Mutations in a nanobody designed against ZapA

The target is cell division protein ZapA from Acidobacteriota.

Target sequence: MAEGRVIPVEIGGQRYPIRSTLDPDYVARLAGYVDEKMRAAADSTPTGDSLRLAVLAALNIADELFRCRDQTRVRDGQLAERTEEIERLVDRVLMA

Starting nanobody sequence: QVQLVESGGGLVQPGGRLRLSCAASGFTGSINEMQWYRQSPGTERELVAAIWFSSGNTDYGDSVKGRFTISRDNAKTTVYLEMNSLKPEDTATYYCSALVGPNRYWGRGTQVTVSS

Predicted complex (target, then binder):
Amino acid sequence: MAEGRVIPVEIGGQRYPIRSTLDPDYVARLAGYVDEKMRAAADSTPTGDSLRLAVLAALNIADELFRCRDQTRVRDGQLAERTEEIERLVDRVLMA
Amino acid sequence: QVQLVESGGGLVQPGGRLRLSCAASGFTGSINEMQWYRQSPGTERELVAAIWFSSGNTDYGDSVKGRFTISRDNAKTTVYLEMNSLKPEDTATYYCSALVGPNRYWGRGTQVTVSS
């Protein structure tokens, strides 16, 4: 059985005890990245609701993940399918 | 250019005191946390103390609690380590580090030697 430890981190000025078997520095870097995204969301969409900021940060992180996956597939020769889908979605948003 | 510069190390007798400083410069983002680590030859690095910039909260390694105090100078992005009641086992290279978003930066270290 892997043993977890409690790793304290701070995100958005709040302290969170994170139980994990991961390296404490790695967990801190994850927390720093999430904090960075929450600050960016707060700058672009001022709100007092920390749940909304966390959801916006999560969406931004998911978008980065999807874009990273698309870039990997382009590198592996699957360019045309993803590009067509993205262009259609962008056109719809801009025409709204 | 991102830089962390440690100073204040030296030779001191057991029971003595030292104050280490770490000046941070060249950062384009907000610093989340700054830490002091130490390492002796043949050992793993050890967290000594940490301070979170947003809250001011501090954390200490068990071996230094009650003897060491981390603090900061808000105006200069400088952190300090006050080291009291020094023991021979505190002899190590002390490194400053800073966490900015997902990135951790390290200084070059300063030597502390506690010996008669």

All structures and changes in binding described here are computed predictions, not measurements.

The first design carries S54R in CDR2 of the binder, where the serine only grazes target G13. Predicted affinity rises, and this becomes the working design. The arginine lies against target G12 and G13 and forms a salt bridge with target D35, although it also approaches the positive charge of target R39. Glycines leave their backbone exposed, so a long side chain covering this loop plausibly gains more than the repulsion costs.

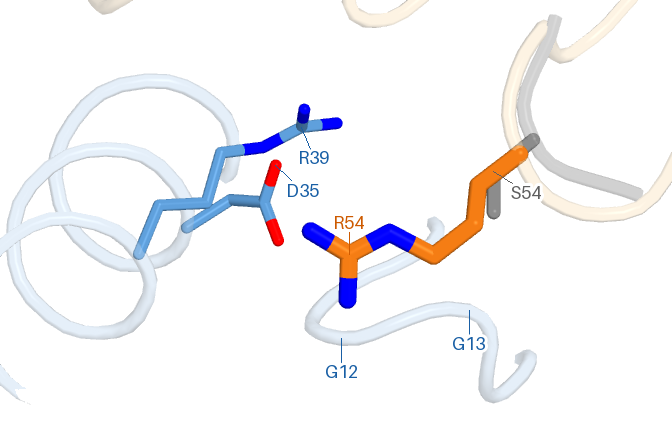
S54R is shown with the old side chain in gray, the new one in orange, and target G12, G13, D35 and R39 in blue. These views use one predicted model apiece and draw its polar contacts as dashes; the description keeps to bonds found in a majority of the models.

The next design combines S30Y in CDR1 with D59E in CDR2. Binder S30 touches and hydrogen-bonds to target R39, while binder D59 forms a salt bridge with target R15. The design is predicted to bind more tightly, and both mutations are kept. The tyrosine rests on target R39 and hydrogen-bonds to target D43. The glutamate retains the salt bridge and adds packing against target R15, while binder W52 loses contact with target V9. Longer reach may help at either position, but the two effects cannot be separated.

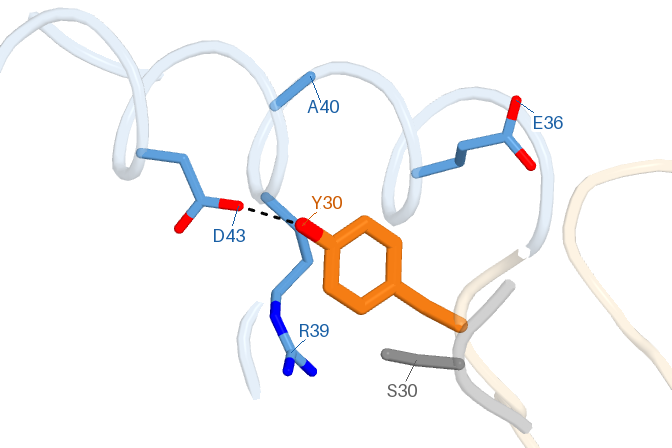
S30Y is shown with target E36, R39, A40 and D43.

G29R and E33M in CDR1 are then made together with L99I in CDR3. The glycine has no stable partner, the glutamate brushes target A28, and the leucine packs against target A28 and R29. Predicted affinity rises, and all three join the working design. Binder R29 gains a salt bridge with target D43 and a backbone hydrogen bond to target R39. The methionine makes no lasting contact, and the isoleucine keeps the leucine's partners. Elsewhere, binder Y30 meets target A40, the backbone of binder I31 bonds to target R39, and binder G101 bonds backbone to backbone with target Y33. Both loops may be better seated, though no single mutation can take the credit.

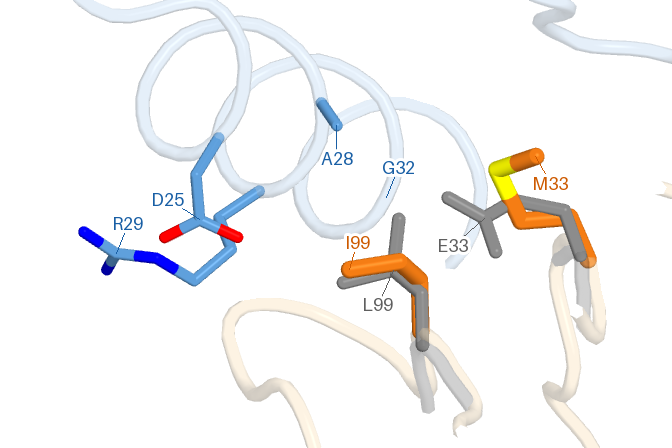
L99I and E33M are shown with target D25, A28, R29 and G32.

I31Q, W52K and P102W alter all three binding loops at once. The isoleucine bonds through its backbone to target R39, the tryptophan covers target P8, E10 and R15, and the proline sits against target Y33. Predicted affinity falls sharply, and the mutations are dropped. No reliable bound arrangement emerges, so there are no new contacts to interpret. Replacing a broad aromatic ring with a positive charge beside target R15 is one possible cause.

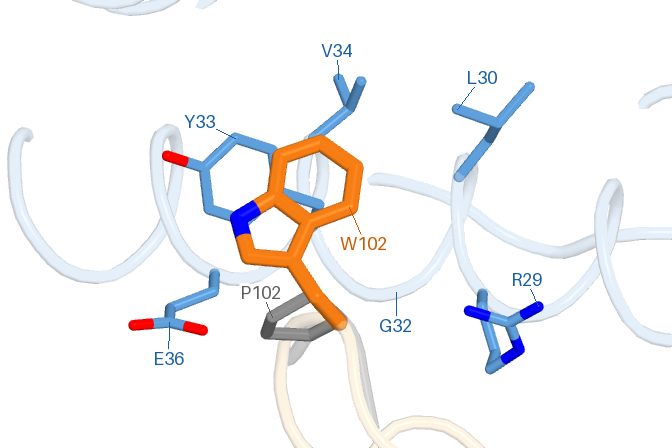
P102W is overlaid on the working design's pose, with target R29, G32, Y33 and E36.

Another design pairs R54K with P102I. At this stage the arginine packs against target G12, G13 and R39, without its earlier salt bridge, and the proline contacts target Y33. The pair is predicted to bind more weakly and is not kept. The lysine still covers the two glycines but no longer touches target R39. The isoleucine retains target Y33 and adds a backbone hydrogen bond to target R29, while binder N32 gains packing against target D35. The loss of arginine's flat guanidinium surface or of proline's rigidity could outweigh these additions.

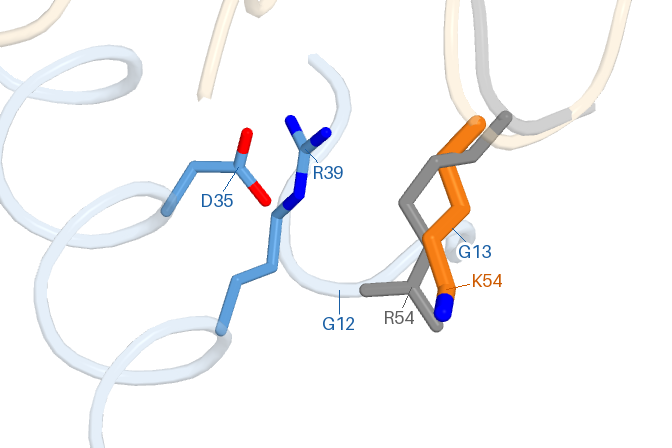
R54K is shown with target G12, G13, D35 and R39.

N32L changes a CDR1 asparagine that lies against target G32 and hydrogen-bonds to both target D35 and the backbone of target E10. The fall in predicted affinity is large, so the asparagine stays. Leucine packs against target A31, G32 and D35 but makes neither hydrogen bond. Binder R29 leaves target R39 and D43 for target E36, binder Y30 loses target E36, and binder W52 gains target V9. Since leucine is similar in size, the likely cause is the missing amide, which links a strand and a helix of the target.

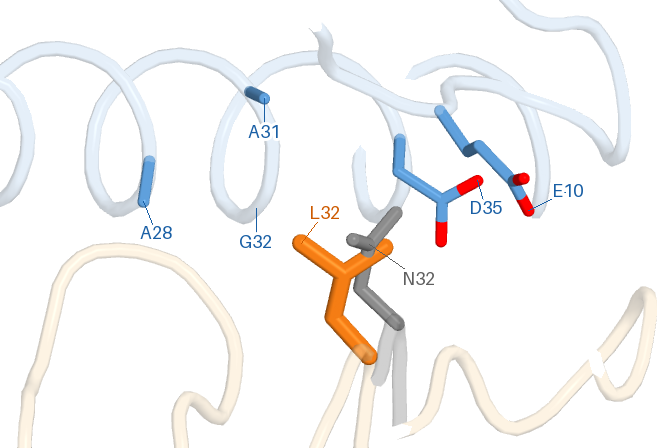
N32L is shown with target E10, A31, G32 and D35.

Y30S, S55R and N57D come next. The tyrosine contacts target E36, R39, A40 and D43, and in CDR2 the serine and asparagine each hydrogen-bond to target E10. This design is predicted to bind much more weakly and is set aside. It cannot be placed on the target with confidence. An aspartate beside target E10 may be repelled, and arginine may be too long to replace the serine, but neither effect is isolated.

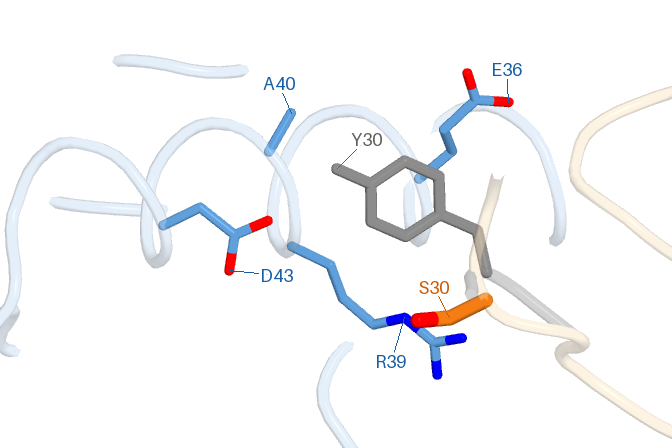
Y30S is overlaid on the working design's pose, with target E36, R39, A40 and D43.

R54L is combined with N103D and R104H in CDR3. Binder R54 lies on target G12, G13 and R39, binder N103 grazes target R29, and binder R104 forms a salt bridge with target D25. Predicted affinity falls, leaving the working design unchanged. The leucine keeps only the glycine contacts, and the aspartate remains marginal. The histidine touches target D25 and R29, with a hydrogen bond in place of the salt bridge. Binder R29 again trades its partners for target E36, which binder Y30 loses, and binder E59 gains target P8. Weaker pairing with the target's acidic residues may contribute.

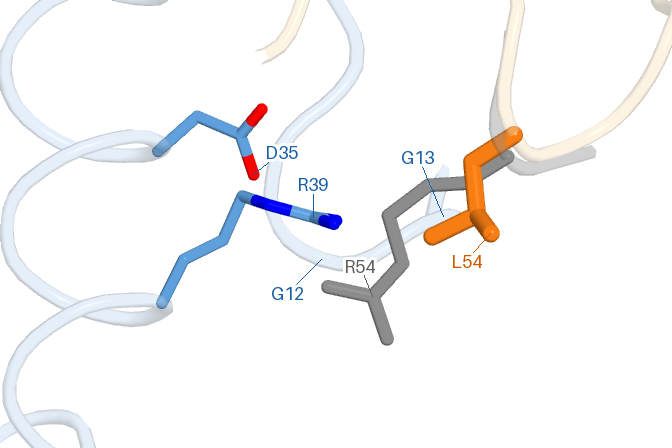
R54L is shown with target G12, G13, D35 and R39.

I31D replaces a CDR1 residue whose only contact is a backbone hydrogen bond to target R39. Predicted affinity falls steeply, and the isoleucine is retained. The aspartate does form a salt bridge with target R39, and binder R104 gains contact with target R29, but binder Y30 loses target A40 and D43. These contacts hardly explain so large a change. The isoleucine may support the shape of CDR1, or a negative charge may be costly near this largely acidic helix.

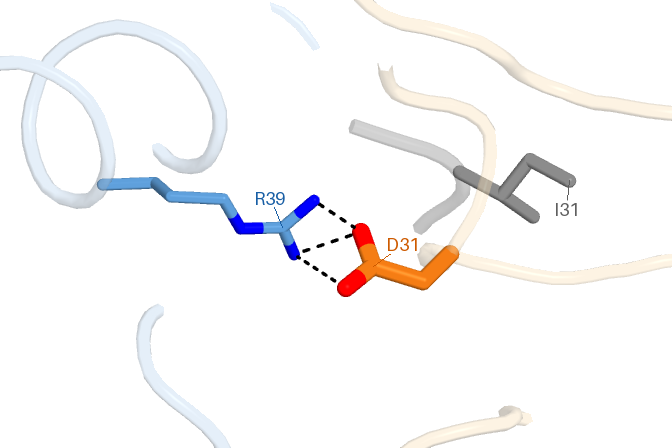
I31D is shown with target R39.

The following design carries I31V, I99V and G101Q. Binder I31 and G101 make backbone hydrogen bonds to target R39 and Y33 respectively, and binder I99 rests on target A28 and R29. Binding is predicted to be far weaker, and none is kept. The model finds no dependable complex. Each valine removes only one carbon, whereas glutamine adds a side chain where the backbones meet, so crowding at binder position 101 is a reasonable but unproven explanation.

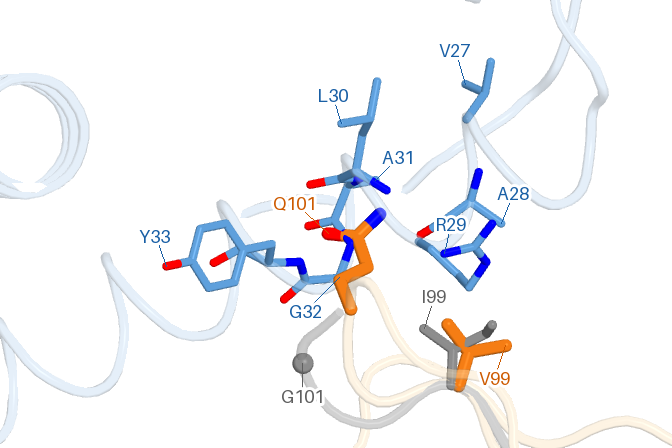
G101Q and I99V are overlaid on the working design's pose, with target A28, R29, G32 and Y33.

R29S, N103D and R104K are tested together. Binder R29 engages target R39 and D43, binder N103 lightly touches the target's own R29, and binder R104 pairs with target D25. Predicted affinity falls a long way, and the working design stands. The serine has no stable contact, and binder Y30 loses target E36, A40 and D43. In CDR3, the lysine preserves the salt bridge and adds packing on target R29, while the aspartate stays peripheral. New hydrogen bonds join binder Y37 to target D25 and the backbone of binder P102 to target R29. The lost contacts cluster in CDR1, which suggests that the damage lies there.

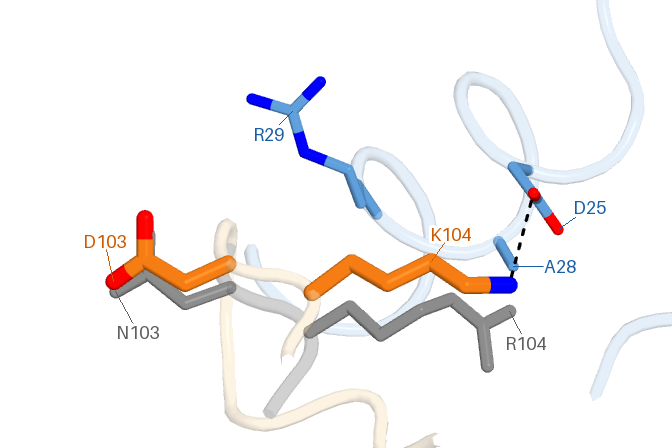
R104K and N103D are shown with target D25, A28 and R29.

R29P, Y30E and N103L change the two CDR1 residues that hold target R39 and D43, along with the asparagine that skims target R29. The design is predicted to bind much more weakly and is discarded. Its position on the target is uncertain. Proline restricts the backbone and cannot form a salt bridge, and glutamate would sit near target E36 and D43, so either could unsettle the loop.

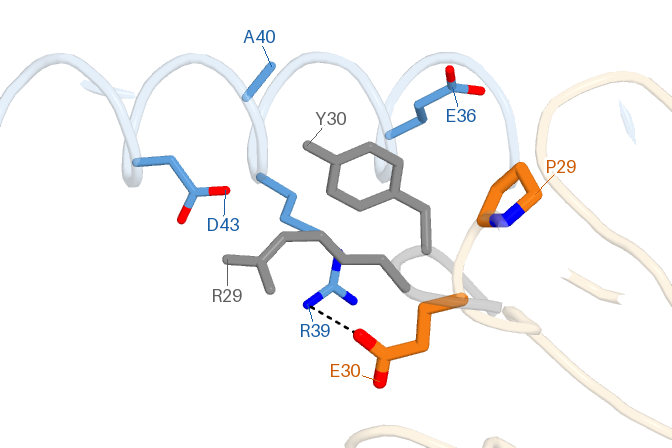
Y30E and R29P are overlaid on the working design's pose, with target E36, R39, A40 and D43.

N32S puts a smaller polar residue in place of the asparagine that bonds to target E10 and D35. Predicted affinity falls sharply, and the mutation is not adopted. The serine only brushes target G32 and D35. Binder R29 shifts from target R39 and D43 to E36, and binder Y30 loses target A40, while binder N57 and P102 add contacts with target E10 and R29 respectively. Taken with N32L, this suggests that the site needs both the reach and the hydrogen bonding of asparagine.

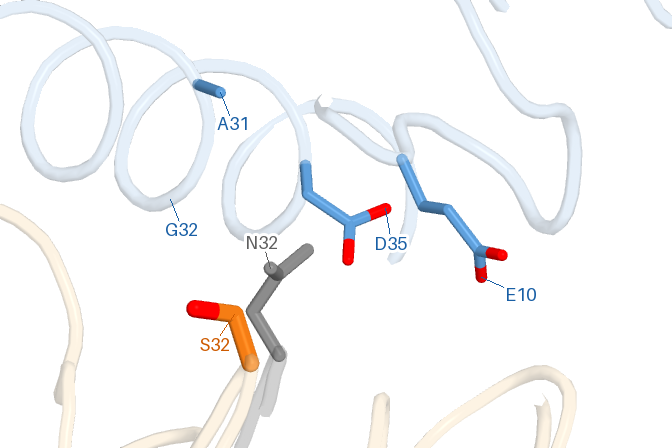
N32S is shown with target E10, A31, G32 and D35.

Y30F with N32M changes the same asparagine and the tyrosine that hydrogen-bonds to target D43. Much weaker binding is predicted, and neither is carried forward. The phenylalanine touches only target R39, and the methionine lies on target A31 and G32 without hydrogen bonds. Binder R29 and I31 lose their backbone bonds to target R39, and the arginine's salt bridge moves from target D43 to E36. Given the single mutations at binder position 32, the loss of asparagine could be explanation enough.

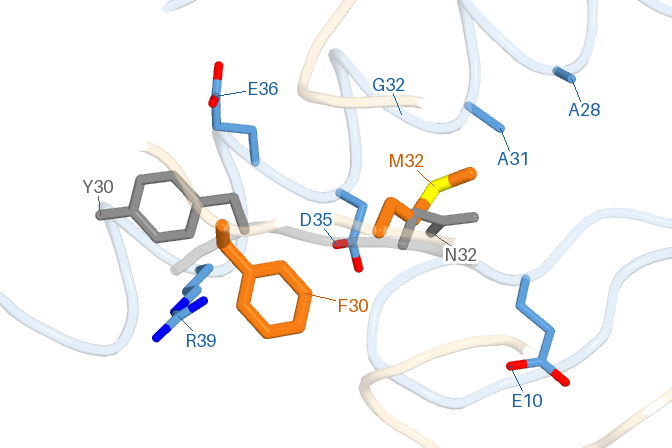
N32M and Y30F are shown with target E10, A31, G32, D35 and R39.

Y30N alone replaces the tyrosine, which lies across target E36, R39 and A40 and bonds to target D43. Predicted affinity is essentially unchanged, and the working design keeps its tyrosine. The asparagine hydrogen-bonds to target E36 and R39 and packs against the former. These polar contacts appear to compensate for the ring, so aromatic bulk is probably not required here.

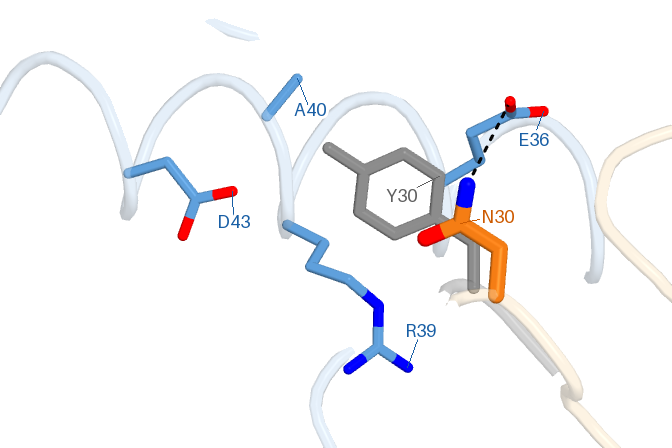
Y30N is shown with target E36, R39, A40 and D43.

R54Y, S55L and R104Y replace the arginine on target G12, G13 and R39, the serine bonded to target E10, and the arginine paired with target D25. Predicted affinity falls greatly, and the mutations are rejected. No well-defined complex is obtained. Removing the partners of two acidic target residues at once may be responsible, though the individual effects are unknown.

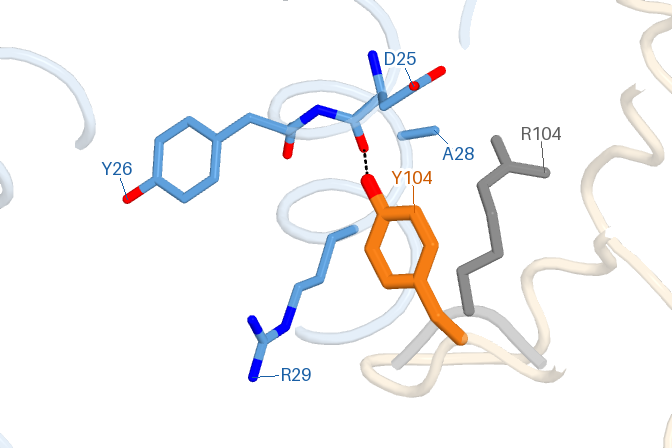
R104Y is shown with target D25, Y26, A28 and R29.

G101L and P102Y alter the CDR3 residues that meet target Y33, the glycine through its backbone and the proline by packing. This design is predicted to bind far more weakly and is not retained. It yields no trustworthy placement on the target. Glycine and proline often shape tight turns, and larger residues may distort this one or collide with the target helix.

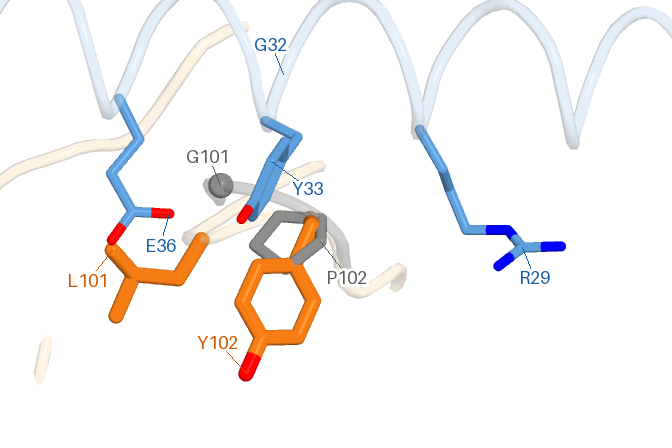
P102Y and G101L are shown with target R29, G32, Y33 and E36.

The best design overall is the third, which carries G29R, S30Y, E33M, S54R, D59E and L99I. Its interface is modelled with confidence, and it is predicted to bind far more tightly than the starting nanobody.

Final sequence: QVQLVESGGGLVQPGGRLRLSCAASGFTRYINMMQWYRQSPGTERELVAAIWFRSGNTEYGDSVKGRFTISRDNAKTTVYLEMNSLKPEDTATYYCSAIVGPNRYWGRGTQVTVSS

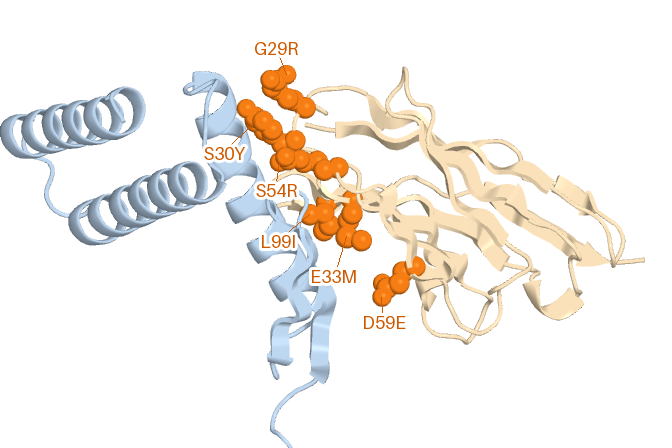
The final complex is shown with the target in pale blue, the binder in pale orange, and the side chains that differ from the start as orange spheres.

The predictions favor a binder whose CDR1 makes polar contacts along the target helix from D35 to D43. The clearest preferences, each tested alone, are asparagine over leucine or serine at binder position 32 and isoleucine over aspartate at 31. Binder position 30 accepts tyrosine or asparagine, both able to hydrogen-bond, and arginine at 29 appears useful opposite target D43. In CDR2, arginine at 54 is favored over serine for covering target G12 and G13.

The other preferences rest on combined mutations and are less certain. They point to binder W52 as a broad surface on the target strands, S55 and N57 as neutral partners for target E10, and an acidic residue at 59 for target R15. In CDR3 they favor an aliphatic residue at 99, compact G101 and P102 against target Y33, and a positive charge at 104 for target D25. Predicted affinity is lower in designs that add bulk at binder 101 and 102, place acidic residues at binder 30, 31 or 57, or exchange the hydrogen bonds of binder N32 for hydrophobic packing.